# Side-chain swaps in a nanobody against an archaeal zinc ribbon protein

The surface this nanobody covers is made of helices, a short strand and the loops around them, with exposed phenylalanines lying among polar and charged side chains. It belongs to a putative zinc ribbon domain-containing protein from Archaea, and the sequence used may be just one domain. All structures and binding outcomes here are computed, not measured.

Target: MEGNPCESCNRPMHSEKNHGGGFAGNPYCDFCTDGDGNLNSFEEIRKGMVDFAVSRDDIGTREAQEVANQHLRKMPAWRHLYEAE

Starting nanobody: QVQLQESGGGLVQAGGSLRLSCAASEHPEGIYGAGWFRQAPGKEREFVAAIAYFGGSTYYADSVKGRFTISRDNAKRTQYLQMSSLKPEDTAVYYCAALGIDGSLTSLEDYAYWGQGTQVTVSS

Backbone model:
């Protein structure tokens, strides 16, 4: 009964090695963390999401930025950044 | 079916640099990361570097940290391995590989697709 979503990107974490740093207690996955399990910066995460949307959906950068923002504003790690305005 | 094509291998003197490239024939559904692995004669294939397609993370084997850099150009659907300060010990066939959503970036057995390999030879 595993698969808690990453609190940065929503990726399901089905095993301990999916967690950043390899600790099951880390709420962030290895895609969003460095080798020590520390969460990457918001700008790094957002850039990765934009690049992913461009590659997967074959869309322009402006549209990909909107897709990324729509996803990230829902994430526990990042929603406070969208509410500060 | 997705095919991965490595290029950029060759002969280089110790201390030199090479850039390996890996292009996918098409964007494969379900692929979220890329890795580089290498295999020297008589040895097991070993992890070199990996990059997540989102989230910003890169990972490196201890033996290459500070000398190798993995990157991705999403417009070209191409991953790169920039190798600097090359040593004779880096001589190997280098393979690129593709990772699905459930795989760990550093776990060789989690990679679903593999290229055919490109030879890198570092002379003293």
């Amino acid at each position: 009964m595993e698969g808690n979503p990453c609190e940065s990107c929503n990726r399901p974490m089905h095993s301990e090695k999916n967690h950043g740093g390899g600790f099951a207690g880390n709420p962030y996955c290895d895609f969003c963390t460095d080798g020590d399990g520390n969460l990457n910066s918001f700008e790094e995460i957002r850039k990765g999401m934009v690049d992913f949307a461009v590659s997967r959906d074959d869309i322009g950068t402006r549209e990909a930025q909107e897709v990324a923002n729509q996803h990230l504003r829902k994430m526990p790690a990042w929603r406070h950044l969208y509410e500060a305005e | 079916q997705v095919q991965l094509q490595e290029s950029g291998g060759g002969l280089v003197q110790a201390g030199g640099s090479l850039r390996l490239s890996c292009a996918a024939s098409e964007h494969p559904e379900g692929i979220y990361g890329a890795g580089w692995f290498r295999q020297a004669p008589g040895k097991e294939r070993e992890f070199v570097a990996a990059i997540a397609y989102f989230g910003g993370s890169t990972y490196y084997a201890d033996s290459v940290k500070g000398r190798f850099t993995i990157s991705r150009d999403n417009a070209k659907r191409t991953q790169y391995l920039q190798m600097s300060s090359l040593k004779p010990e880096d001589t190997a066939v280098y393979y690129c590989a593709a990772l699905g959503i459930d795989g760990s970036l550093t776990s060789l057995e989690d990679y679903a697709y593999w290229g055919q390999g490109t030879q890198v030879t570092v002379s003293s």

Residues are numbered sequentially along each chain, not by an antibody scheme. Each trial alters the baseline, the best design so far, and is compared with it. Swaps are always in the nanobody, whose binding loops are CDR1, CDR2 and CDR3.

## Trial 1: asparagine in place of Ser57

With asparagine in place of Ser57 in CDR2, the design ranks much lower. The serine lies against target Phe31 and hydrogen-bonds to Asn40 and the backbone of Asp30, Phe31 and Thr33. The variant has no reliable modelled pose. Asparagine can also form hydrogen bonds, but is probably too large for this recess.

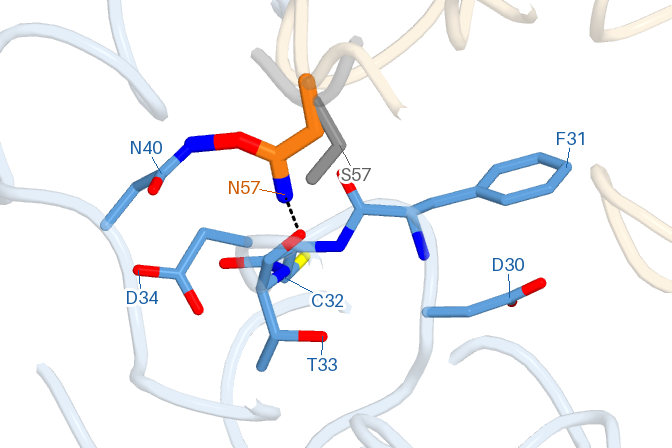
Asparagine (orange) in place of Ser57 (gray), with target residues including Asp30, Phe31, Thr33 and Asn40 in blue. Only one of the repeated predictions is pictured each time, with dashes for its possible hydrogen bonds; a bond that most other predictions lack is treated as absent in the text.

## Trial 2: arginine in place of Ser57

Arginine in place of Ser57 makes the nanobody far less likely to bind, by the model. Again no dependable complex emerges. Acidic target residues lie nearby, but a long, positive side chain apparently cannot fit where serine meets the target backbone.

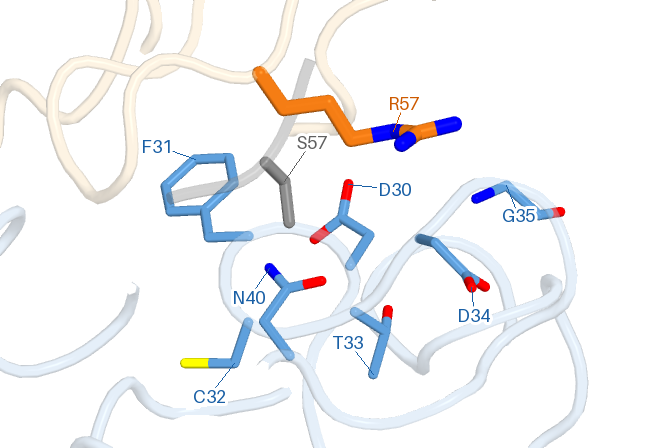
Arginine in place of Ser57, near target Asp30, Phe31, Asp34 and Asn40.

## Trial 3: methionine, glutamate and asparagine at 54, 101 and 105

Methionine in place of Phe54 in CDR2, with glutamate in place of Ile101 and asparagine in place of Leu105 in CDR3, lowers predicted affinity. Met54 still touches target Cys9, Met49 and Phe52 but loses Phe31. Glu101 keeps a backbone hydrogen bond to Arg11 without packing against it or forming a salt bridge, and Asn105 loses Asp30. Each swap sheds contact, so none can be singled out.

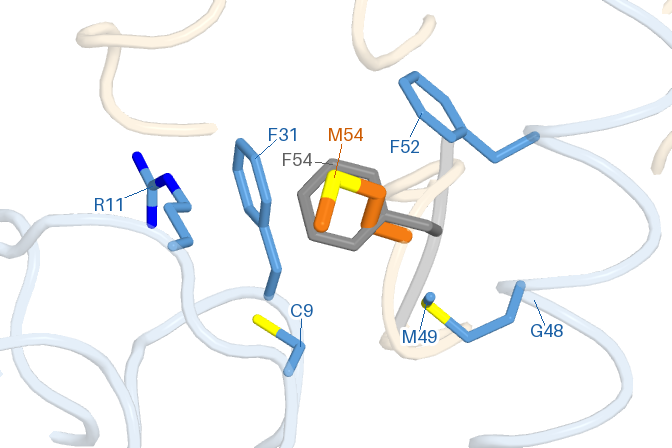
Methionine in place of Phe54, among target Cys9, Phe31, Met49 and Phe52.

## Trial 4: tyrosine in place of Ile101

The design with tyrosine in place of Ile101 ranks higher. Both residues rest on target Arg11 and hydrogen-bond to it through their backbone, but tyrosine also reaches Pro12. Aromatic rings stack well on proline, which may explain a gain despite the loss of the salt bridge from nanobody Asp110 to target Lys17. Tyr101 joins the baseline.

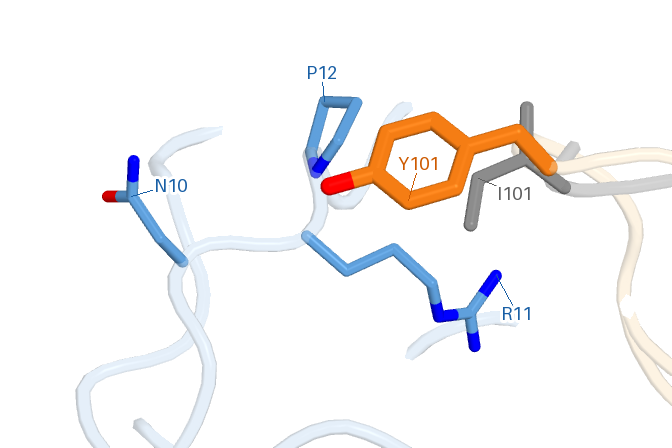
Tyrosine in place of Ile101, beside target Arg11 and Pro12.

## Trial 5: alanine in place of Ser104

Alanine in place of Ser104 in CDR3 is predicted to be harmless. It gives up serine's hydrogen bonds to target Asp30 and the Lys17 backbone while staying against Lys17 and Asn18. Those bonds may be worth little more than bonds to water. With no gain, the baseline keeps serine.

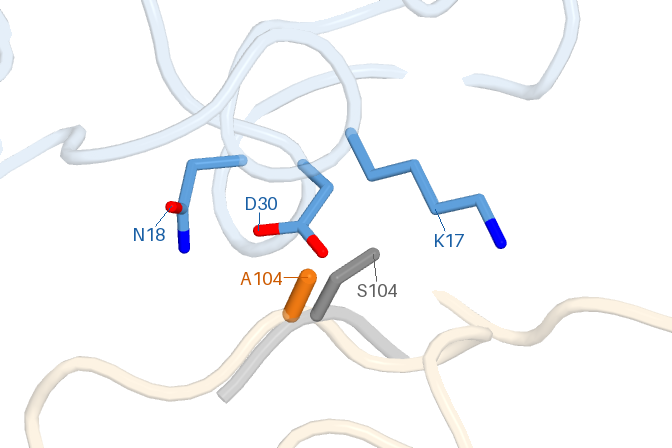
Alanine in place of Ser104, near target Lys17, Asn18 and Asp30.

## Trial 6: histidine, threonine and glutamate at 54, 101 and 102

Predicted affinity is much lower with histidine in place of Phe54, threonine in place of Tyr101 and glutamate in place of Asp102. His54 loses target Arg11, gains a backbone bond to Met49 and sets a polar ring among largely nonpolar neighbours. Thr101 no longer packs against Arg11 or Pro12, and Glu102 lacks the aspartate's hydrogen bond to His14. Any of these may contribute, and the return of the salt bridge to Lys17 does not compensate.

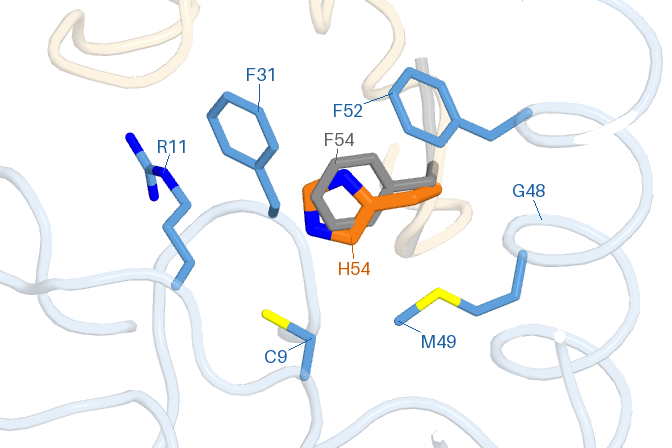
Histidine in place of Phe54, near target Cys9, Arg11, Phe31, Met49 and Phe52.

## Trial 7: tyrosine, serine and phenylalanine at 54, 56 and 105

Combining tyrosine in place of Phe54, serine in place of Gly56 and phenylalanine in place of Leu105 is predicted to be very harmful. The model finds no convincing pose. All the original residues border target Phe31, though Gly56 only grazes it, and every replacement is larger. Crowding is plausible, but its source is unresolved.

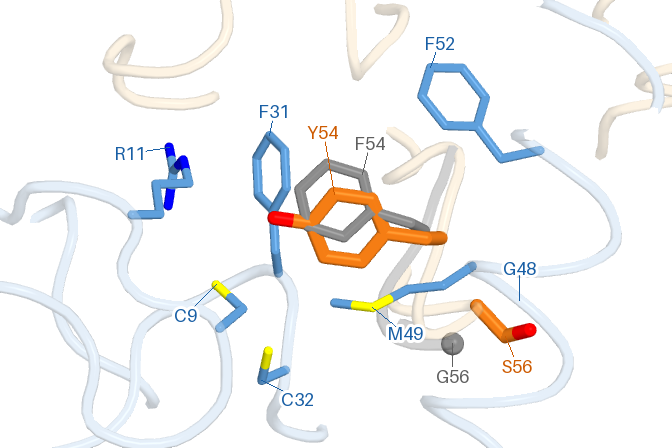
Tyrosine in place of Phe54 and serine in place of Gly56, near target Phe31, Met49 and Phe52.

## Trial 8: phenylalanine in place of Tyr53

Phenylalanine in place of Tyr53 in CDR2 leaves the ranking about the same. Either ring lies against target Phe52, so the hydroxyl appears dispensable. The baseline is unchanged.

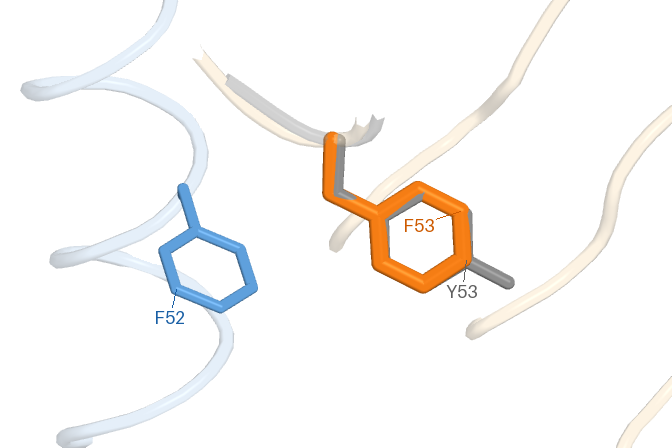
Phenylalanine in place of Tyr53, against target Phe52.

## Trial 9: aspartate in place of Ala52

With aspartate in place of Ala52 in CDR2, the nanobody is much less likely to bind, by the model. Alanine's methyl group touches target Phe31, whereas the variant cannot be placed with confidence. A larger, negative group probably suits neither that ring nor the neighbouring Asp30.

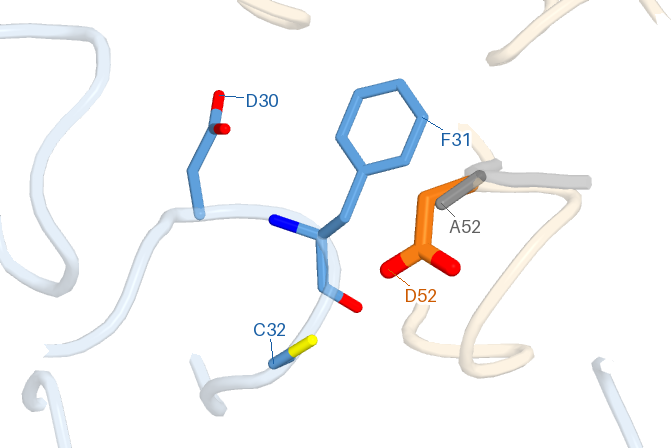
Aspartate in place of Ala52, laid onto the baseline's pose beside target Asp30, Phe31 and Cys32.

## Trial 10: leucine, arginine and phenylalanine at 32, 56 and 105

Leucine in place of Tyr32 in CDR1, arginine in place of Gly56 and phenylalanine in place of Leu105 give a design that ranks far lower. Tyr32 had packed against target Phe31 and Phe52 and hydrogen-bonded to Arg56, and now no trustworthy pose remains. As in trial 7, Gly56 is replaced and Phe105 is present, but neither is tested alone.

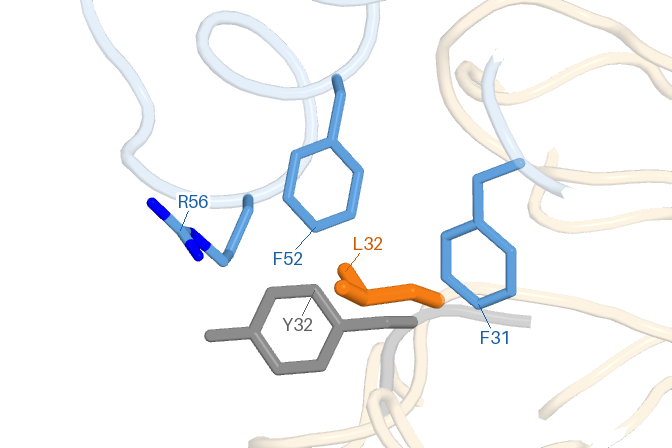
Leucine in place of Tyr32, near target Phe31, Phe52 and Arg56.

## Trial 11: phenylalanine, lysine and alanine at 53, 56 and 104

Predicted affinity is higher with phenylalanine in place of Tyr53, lysine in place of Gly56 and alanine in place of Ser104. Phe53 and Ala104 make the same contacts as in their single trials, and Lys56 has no lasting contact with the target. Elsewhere, Phe54 gains a backbone bond to target Met49, Gly55 loses its bond to Asn40, and Tyr59 trades the backbone of target Asp30 and Thr33 for that of Gly21 and Asp34.

CDR2 may have settled differently, though the contacts give no clear cause. Lysine is the only new ingredient, but the gain could depend on the combination. All three swaps enter the baseline.

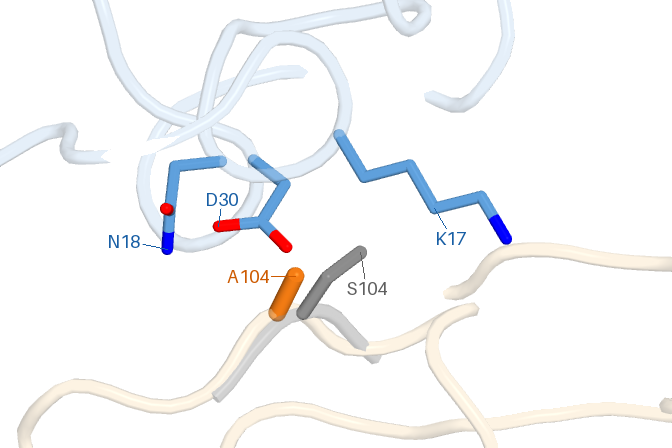
Alanine in place of Ser104, with target Lys17, Asn18 and Asp30.

## Trial 12: isoleucine in place of Tyr101

Isoleucine in place of Tyr101 ranks much lower. This reversal of trial 4 keeps the contacts with target Arg11 but loses Pro12, while Tyr59 shifts a hydrogen bond from target Gly21 back to Asp30. The result supports the value of a ring that reaches the proline.

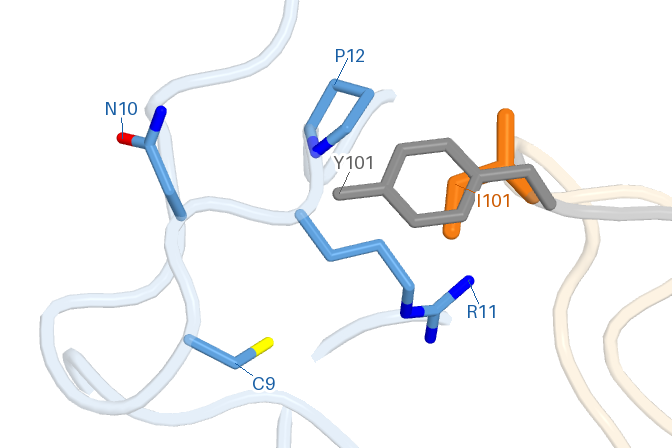
Isoleucine in place of Tyr101, beside target Arg11 and Pro12.

## Trial 13: tryptophan, leucine and aspartate at 32, 53 and 100

Together, tryptophan in place of Tyr32, leucine in place of Phe53 and aspartate in place of Gly100 in CDR3 are predicted to be harmful. Trp32 preserves the packing but not the hydrogen bond to target Arg56. Leu53 still meets Phe52, and Asp100 finds no steady partner where glycine brushed Phe31. Backbone bonds to target Met49 and Ser55 also disappear, while one to Arg56 forms. The loss cannot be assigned to one swap.

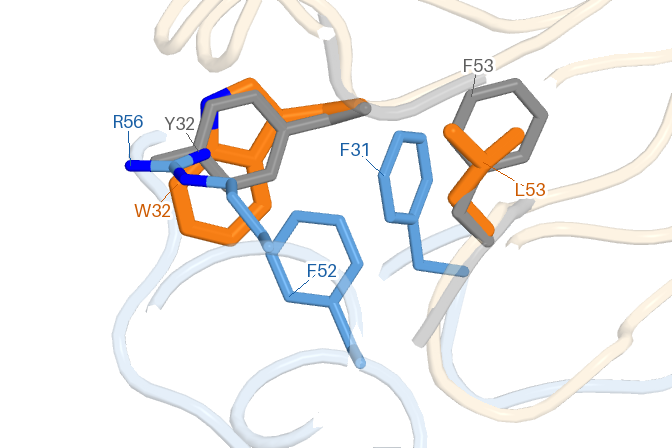
Tryptophan in place of Tyr32 and leucine in place of Phe53, near target Phe31, Phe52 and Arg56.

## Trial 14: glycine in place of Ser57

Glycine in place of Ser57 makes the nanobody more likely to bind, by the model. Serine's side-chain contacts vanish, but the backbones of Gly57 and Lys56 now hydrogen-bond to that of target Phe31, and those of Gly55 and Lys56 bond to Asn40. Removing the side chain probably lets the loop lie closer, consistent with the poor showing of asparagine and arginine. Gly57 is carried forward.

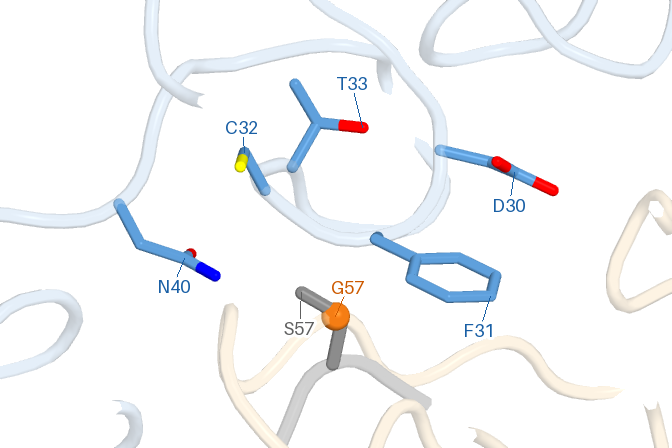
Glycine in place of Ser57, near target Phe31, Thr33 and Asn40.

## Trial 15: phenylalanine in place of Tyr101

With phenylalanine in place of Tyr101, predicted affinity is essentially unchanged. The contacts with target Arg11 and Pro12 persist, suggesting that the ring matters more than its hydroxyl. The baseline retains tyrosine.

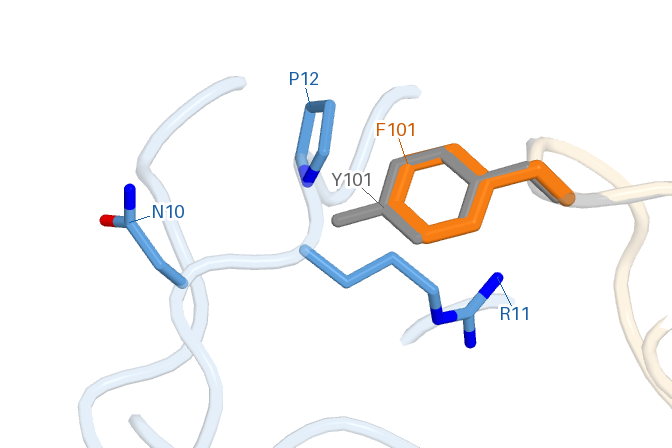
Phenylalanine in place of Tyr101, against target Arg11 and Pro12.

## Trial 16: tryptophan, leucine and valine at 27, 58 and 101

A design with tryptophan in place of His27 in CDR1, leucine in place of Thr58 in CDR2 and valine in place of Tyr101 ranks much lower. Trp27 loses histidine's hydrogen bond to the target Ser55 backbone, while Leu58 keeps the backbone pairing with Gly35. Val101 falls short of Pro12, as isoleucine did, making it a likely contributor, although the other swaps may share the cost.

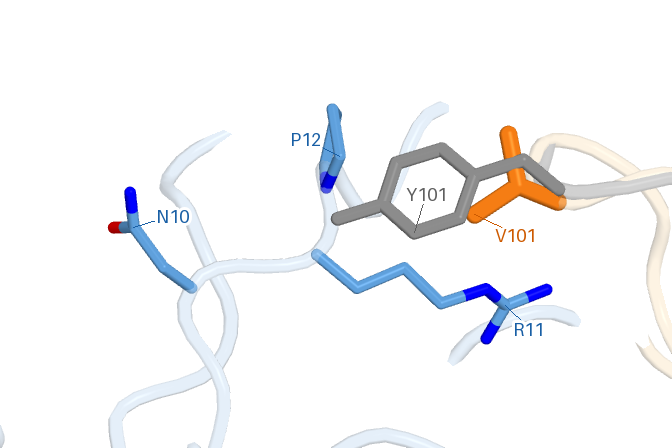
Valine in place of Tyr101, beside target Arg11 and Pro12.

## The design with Phe53, Lys56, Gly57, Tyr101 and Ala104

The best design comes from trial 14. It ranks far higher than the start and has a confidently predicted interface, in which Lys56 also lies against target Glu44 and Gly48.

Final nanobody: QVQLQESGGGLVQAGGSLRLSCAASEHPEGIYGAGWFRQAPGKEREFVAAIAFFGKGTYYADSVKGRFTISRDNAKRTQYLQMSSLKPEDTAVYYCAALGYDGALTSLEDYAYWGQGTQVTVSS

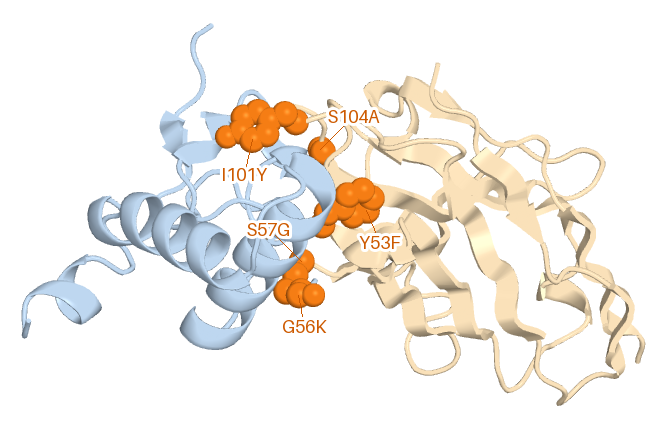
The final complex, with the target pale blue, the nanobody pale orange and the side chains that differ from the start as orange spheres.

## What this target wants from a binder

The predictions favor nonpolar cover for target Phe31 and Phe52, supplied by nanobody Tyr32, Ala52, Phe53, Phe54, Leu99 and Leu105. Position 53 accepts phenylalanine or tyrosine. Tyr32, Phe54 and Leu105 are sensible to keep, although they were replaced only in combinations, all of which ranked lower.

They also favor a CDR2 whose backbone can approach target Phe31, Gly35 and Asn40, with glycine at 57 and Tyr59 alongside. Lysine is accommodated at 56. In CDR3, position 101 does best with an aromatic ring spanning target Arg11 and Pro12, while either alanine or serine serves at 104.

The swaps to avoid, by these predictions, are side chains larger than serine at 57, aspartate at 52, and smaller residues at 101 that leave target Pro12 uncovered.